The target was RNA polymerase sigma factor 70 region 4 type 2 domain-containing protein, from Streptomyces.

Target sequence: MNRRHRTRHRTRRRTGRRPEFGSYAAAAWPRLLRTAHLLTGDPAEADALARTALSDAYAHWRRIPGDDTDFYVRRLLVRRHLGRRLRRTGPGPKTPLARALATLPARQRVVLVLRLGEELGRLETAEMLGWSVGAVKWHERRGLKALGAA

Starting minibinder sequence: MTEEELYEKYSKFYEENKDSNDPFYLLKAALAVQFPETVAGRAFKKAAEEIPQLRALYEEFSA

The two are predicted to dock like this:
Amino acid sequence: MNRRHRTRHRTRRRTGRRPEFGSYAAAAWPRLLRTAHLLTGDPAEADALARTALSDAYAHWRRIPGDDTDFYVRRLLVRRHLGRRLRRTGPGPKTPLARALATLPARQRVVLVLRLGEELGRLETAEMLGWSVGAVKWHERRGLKALGAA
Amino acid sequence: MTEEELYEKYSKFYEENKDSNDPFYLLKAALAVQFPETVAGRAFKKAAEEIPQLRALYEEFSA
């Protein structure tokens, strides 16, 4: 079974090899940018958020367990987003999905993107955000209701 | 659950809902299109190659 915790299932590794930062960043950039855009609702803010998350990850790269690197970087991105005030001076969301998500409070938006877009389980989402599972469930329910999907 | 098992689960889910207007299904489909590298995204893309209703949704949500 592939349980999602700090170890990512590929075979059974508790600690995997940490990729070179440059290789990781190049591979992860499109996904990080898409997530950032869905969270921020603005292309310029999305670029800044994704760059900041990678910069923070670079500063700590040698300390990140190899099998948790992607989780760690995504956590930096999401937590940075939740700790910031957005400045929306650009054209706004590029896609209908991003526009719909922009109508939600930030916590609900983050939960839906992580749970349904990134496919994190509720336990993993709670770990990533530093919240209780109950809080994740609550924000998920509220977000789905607000979008007419509950 | 293995990735292969998840892939089959998602493939079945999309096929069973191909004609659905359920908001939860539509939200999950939209997110799957936006995250094509996930198991759900790969399964949706494959299903859309074979099922006209899902192809239409894929095109709509890719815009």
């Amino acid at each position: 079974m592939n349980r999602r915790h700090r170890t990512r299932h590929r075979t059974r590794r508790r600690t995997g090899r940490r990729p070179e930062f440059g290789s990781y960043a190049a591979a992860a950039w499109p996904r990080l940018l898409r997530t950032a855009h869905l969270l921020t609702g603005d292309p310029a803010e999305a670029d800044a958020l994704a760059r900041t998350a990678l910069s923070d990850a670079y500063a700590h790269w040698r300390r990140i367990p190899g099998d948790d690197t992607d989780f760690y970087v995504r956590r930096l991105l999401v937590r940075r987003h939740l700790g910031r005030r957005l400045r929306r001076t650009g054209p706004g969301p590029k896609t209908p999905l991003a526009r719909a998500l922009a109508t939600l409070p930030a916590r609900q938006r983050v939960v839906l993107v992580l749970r349904l877009g990134e496919e994190l389980g509720r336990l993993e989402t709670a770990e990533m955000l530093g919240w209780s599972v109950g809080a994740v469930k609550w924000h998920e329910r509220r977000g789905l209701k607000a979008l007419g999907a509950a | 659950m293995t990735e292969e098992e998840l892939y089959e689960k998602y493939s079945k889910f999309y096929e069973e809902n191909k004609d659905s207007n359920d908001p939860f299904y539509l939200l999950k489909a939209a997110l799957a299109v936006q995250f094509p590298e996930t198991v759900a995204g790969r399964a949706f893309k494959k299903a859309a190659e074979e099922i006209p209703q899902l192809r239409a949704l894929y095109e709509e949500f890719s815009a």

All structures and binding outcomes described here were computed predictions, and none was measured experimentally.

The first variant, Y10L, scored below the starting sequence. Y10, in the binder's first helix, had lain against target E119 and formed a hydrogen bond with it. Leucine is shorter and has no hydroxyl to offer a carboxylate, which may explain the decline, although the variant could not be placed reliably on the target.

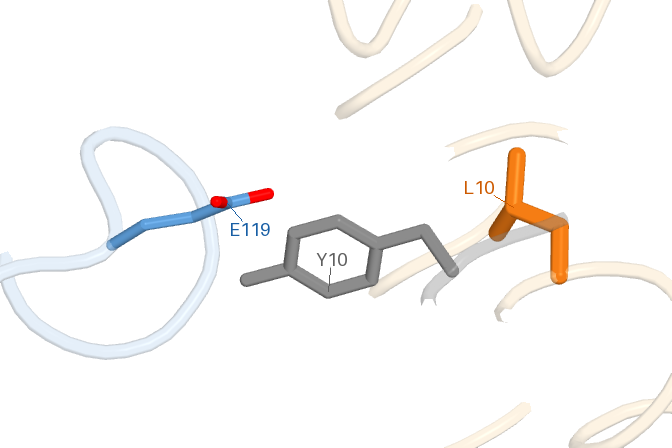
Binder mutation Y10L near target E119, with the old side chain in gray, the new one in orange and the target residue in blue. Each close-up shows one of several predicted models, with close polar atoms joined by dashes; some don't hold up in repeat predictions, and the text doesn't count them.

P23V was expected to be a weaker binder than the parent sequence. P23, in the binder's second helix, had rested on target G148 and A149. Proline's compact ring may suit these small residues better than a branched valine, or its rigidity may help shape the helix. The new binding arrangement was too uncertain to tell.

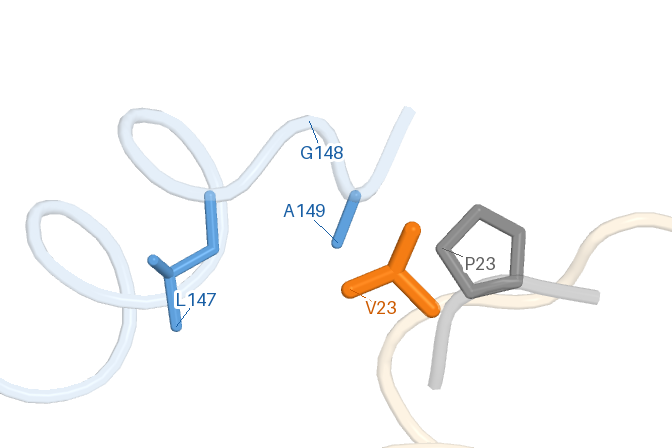
Binder mutation P23V beside target L147, G148 and A149.

K28L, also in the second helix, scored below the parent sequence. The lysine had only grazed target L116. A leucine might seem a natural partner for that hydrophobic residue, but no dependable complex was predicted, and so light an original contact did little to explain the loss.

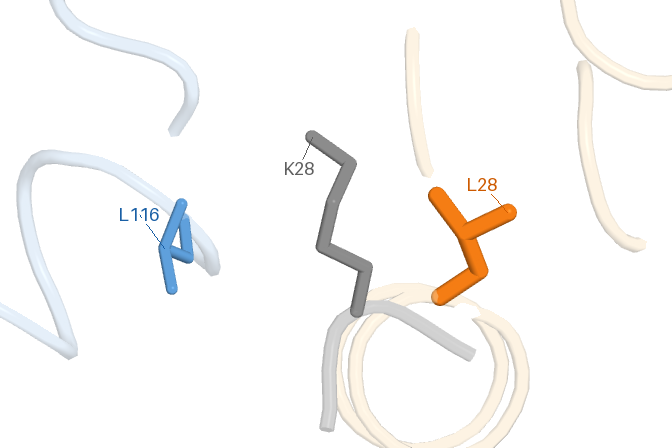
K28L laid onto the parent's pose, with target L116.

Y10V gave a weaker predicted binder, and its position on the target was uncertain. Like leucine, valine cannot reproduce the tyrosine's side-chain hydrogen bond to target E119. The two replacements together suggested that hydrophobicity alone was insufficient here, and that the ring's reach, its polar tip or both mattered.

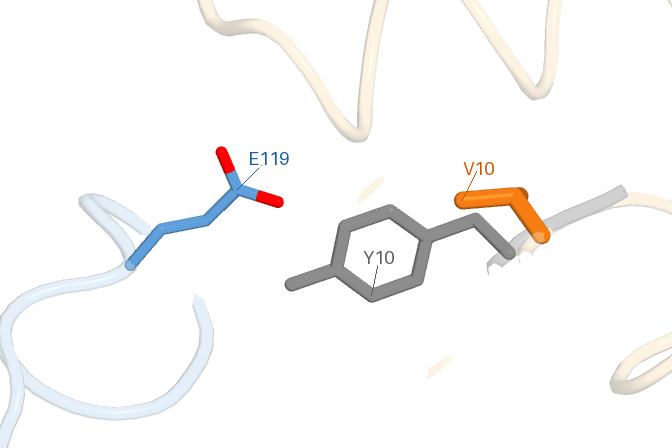
Y10V superimposed on the parent's pose, near target E119.

The double mutation P23I+F35L scored below the parent sequence. Binder P23 had contacted target G148 and A149, while F35, in the loop after the second helix, had nestled against target R31, L38, G117 and E118. Both rings were replaced by branched side chains whose contacts could not be established. Either change could have been responsible, though P23V had already suggested that the proline was worth keeping.

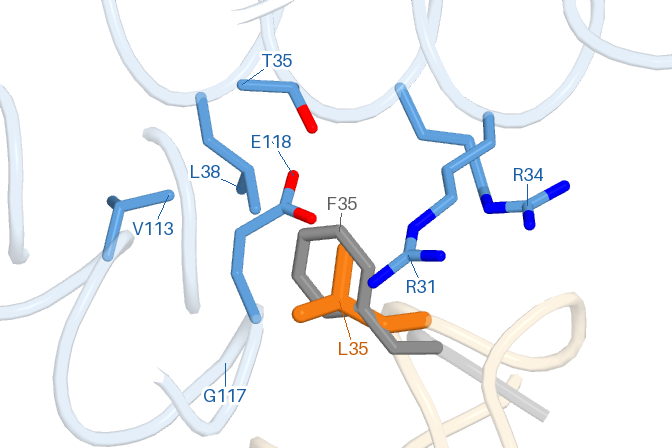
F35L laid onto the parent's pose, among target R31, R34, T35, L38, V113, G117 and E118.

A63T scored about level with the parent sequence and was not kept. The binder's C-terminal alanine had brushed target T95 and P96, and threonine brushed only T95. With so little contact either way, the added hydroxyl and branch apparently had little to contribute.

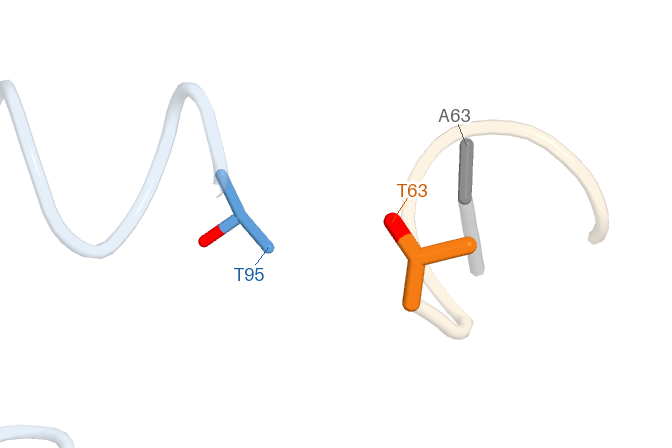
Binder mutation A63T near target T95.

Q34K was expected to bind more weakly than the parent sequence. Binder Q34, at the end of the second helix, had leaned on target L97 and made a backbone hydrogen bond with target R34. A backbone bond need not depend on the side chain, but a positive charge near that arginine may have been unfavorable. No reliable structure of the complex was available to check this.

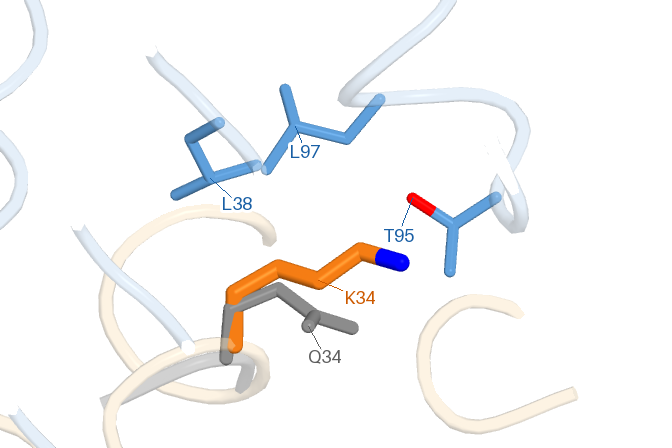
Q34K overlaid on the parent's pose, with target L38, T95 and L97.

E3D+F24A scored above the parent sequence, and both mutations were carried forward. Binder position 3, in the first helix, had no consistent target contact as either acid. In the second helix, F24 had packed against target L144 and A149, whereas A24 met L116 and L144, and the binder shifted on the target. Binder P23 exchanged target A149 for L144, binder L27 exchanged L147 for L112, and binder L31 exchanged L116 for L38. Removing the bulky ring plausibly let the helix settle more comfortably onto these leucines, although neither mutation was tested alone.

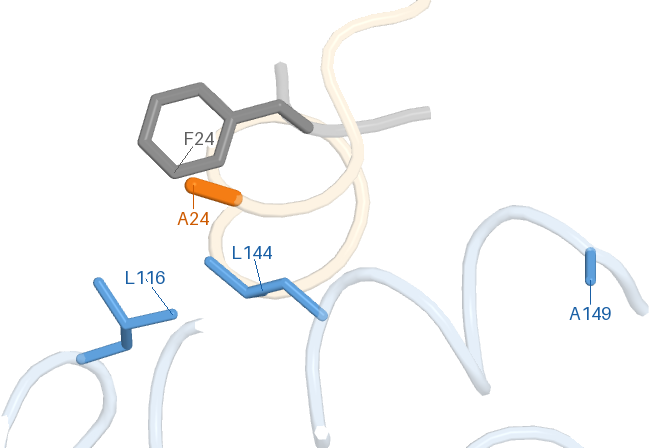
Binder mutation F24A with target L116, L144 and A149.

A63G made no appreciable difference relative to the new parent sequence, so alanine stayed. That terminal residue had been in marginal contact with target P96, and glycine merely skimmed K94 and P96. As with threonine, the result suggested that the end of the binder contributed little to the interface.

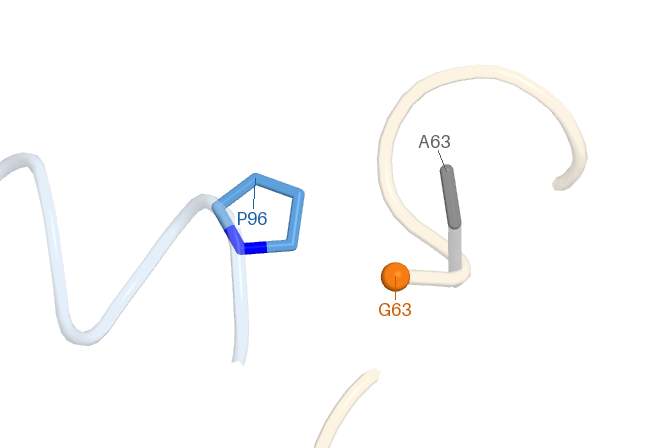
Binder mutation A63G near target P96.

Y10D+F35I scored far below the parent sequence. Binder Y10 had hydrogen bonded to target E119, and binder F35 had lain against target R34 and L38. Aspartate could repel the glutamate, while isoleucine lacks the flat face that phenylalanine can present to an arginine or leucine. The variant had no trustworthy placement, and the two effects could not be separated.

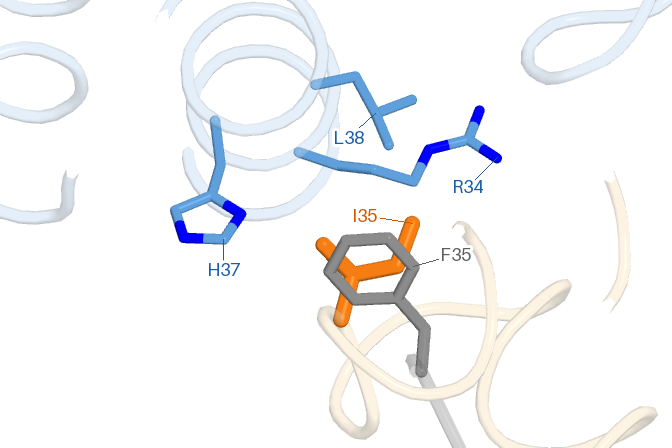
Binder mutation F35I with target R34, H37 and L38.

E60K was expected to be a stronger binder and became the parent sequence. E60, in the binder's fourth helix, had only just reached target P96, and K60 made no persistent contact with the target. Direct contacts therefore did not explain the gain. Reversing the charge might have altered interactions within the binder itself, but that remained conjecture.

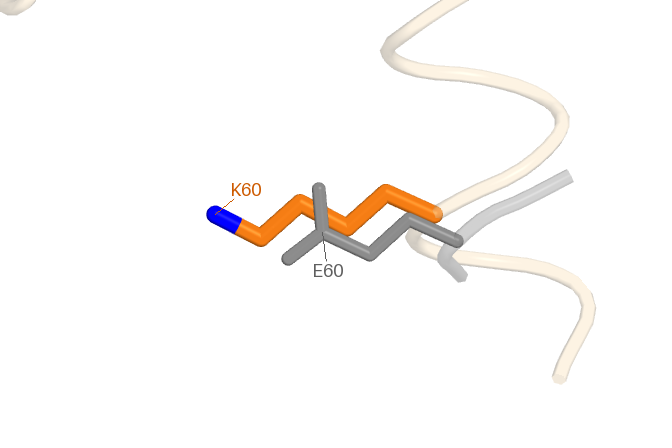
Binder mutation E60K, with no target residue close enough to be drawn.

A24E scored below the parent sequence. Binder A24 had contacted target L144 in that parent, and glutamate reached both L116 and L144. Touching more of the target did not help, probably because a carboxylate gives up water poorly compensated when it sits among leucines. Taken with the earlier replacement of phenylalanine, this pointed to a preference for a small, nonpolar side chain.

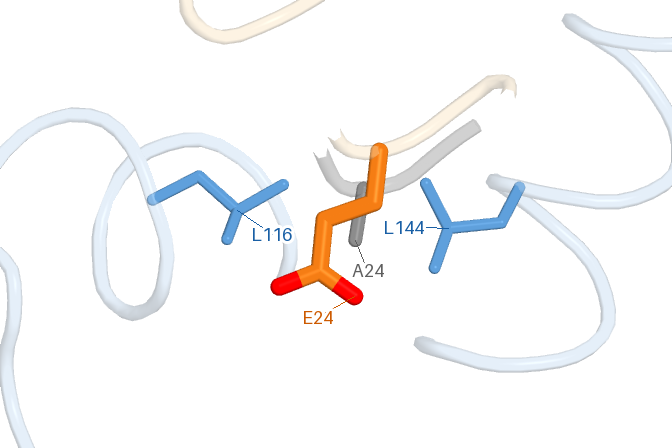
Binder mutation A24E beside target L116 and L144.

F35A was expected to be a far weaker binder than the parent sequence. The phenylalanine had spanned target R34 and L38, whereas alanine retained only R34. Elsewhere, binder L31 lost its contact with target L38, and binder Q34 lost a hydrogen bond that it had been making to target T95. This single mutation isolated the importance of the ring, which appeared both to cover the target surface and to hold neighboring contacts in place.

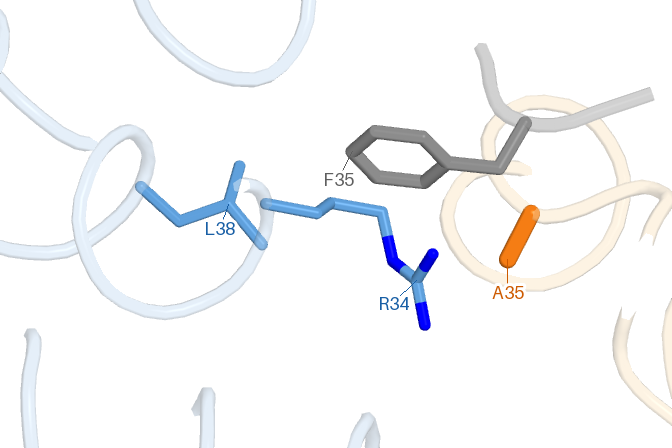
Binder mutation F35A with target R34 and L38.

L31I scored far above the parent sequence and was carried forward. In the binder's second helix, L31 had packed against target L38, L97 and G117; isoleucine kept the two leucines and gave up G117. These side chains are isomers, so shape was a likelier explanation than size. Branching closer to the backbone may have fitted the leucine pair better, though the contacts alone did not account for so large a gain.

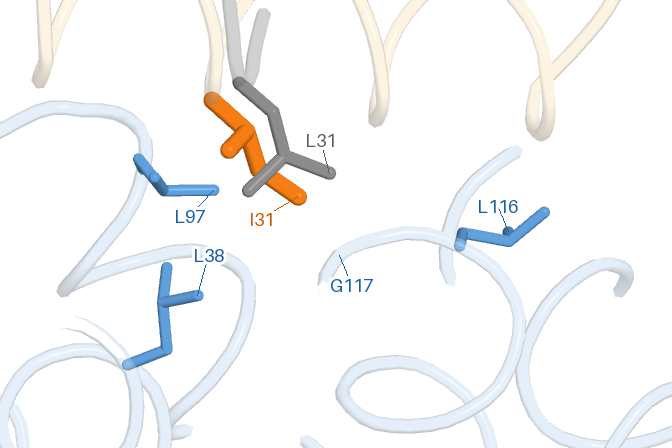
Binder mutation L31I among target L38, L97, L116 and G117.

Y25F left predicted binding essentially unchanged and was not adopted. Although position 25 lay in the binder's second helix, neither ring engaged the target consistently. The hydroxyl of this tyrosine thus seemed dispensable, as might be expected of a group with no partner across the interface.

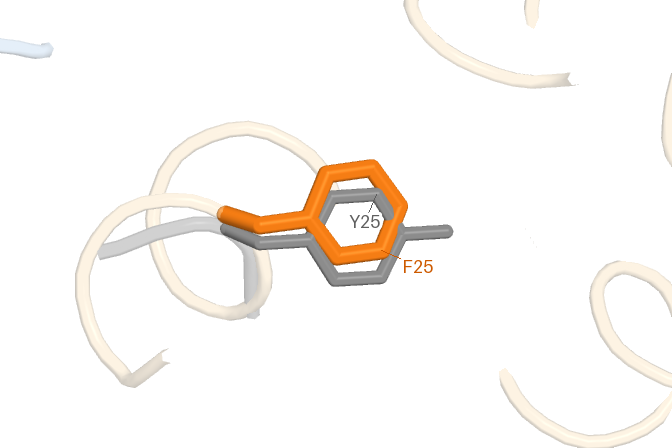
Binder mutation Y25F, with no target residue near enough to appear.

F35I+A63Y scored far below the parent sequence. Binder F35 had rested on target R34 and L38, while binder A63 had made only glancing contact with T95 and P96. The variant's binding geometry could not be assigned with confidence. Losing F35 was the likelier cause, given F35A and the tolerance of position 63 for threonine and glycine, but a bulky terminal tyrosine was never examined alone.

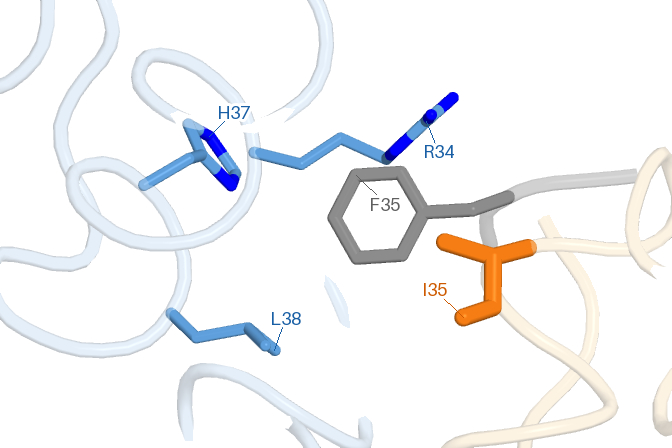
The F35I mutation of F35I+A63Y, beside target R34, H37 and L38.

The best design overall was E3D+F24A+L31I+E60K. It scored far above the starting sequence, and its interface was predicted with confidence.

Final sequence: MTDEELYEKYSKFYEENKDSNDPAYLLKAAIAVQFPETVAGRAFKKAAEEIPQLRALYEKFSA

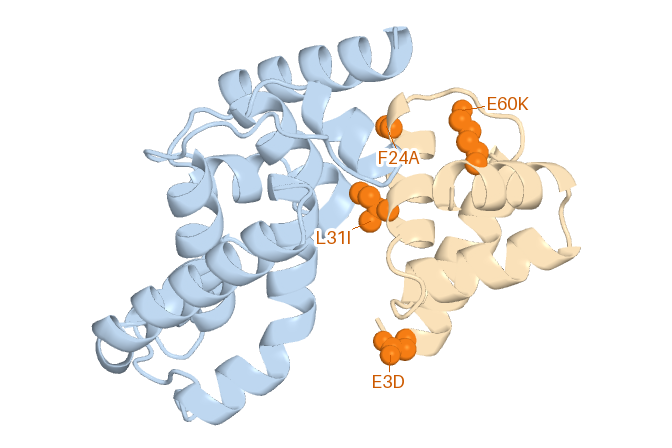
The whole final complex, with the target in pale blue, the binder in pale orange and the side chains that differ from the start as orange spheres.

The predictions favored a binder that laid a helix of closely fitting, mostly nonpolar side chains across the target's leucines. Binder P23 met target L144 and G148, A24 met L116 and L144, and L27 met L112 and L116. Farther along the binder, K28 lay against target L116, A30 against L97, and I31 against L38 and L97. Shape appeared to matter more than added hydrophobic bulk: the preferred residues were proline at 23, a small alanine at 24, lysine over leucine at 28 and, most markedly, isoleucine over leucine at 31. Positions 27 and 30 were never varied.

Around this helix, the predictions favored aromatic and polar contacts. Binder Y10 hydrogen bonded to target E119, binder Q34 hydrogen bonded to target T95 while touching L97, and binder F35 covered target R34 and L38. That target arginine also formed a salt bridge with binder E37 and contacted binder T38, neither of which was mutated. Away from the interface, lysine was preferred to glutamate at binder position 60, while the single changes tried at 25 and 63 mattered little. The changes to avoid in the binder, according to the predictions, were replacing Y10 or P23 with branched aliphatic residues, putting an acid or probably a large ring at 24, introducing lysine at 34 and, above all, removing the aromatic ring at 35.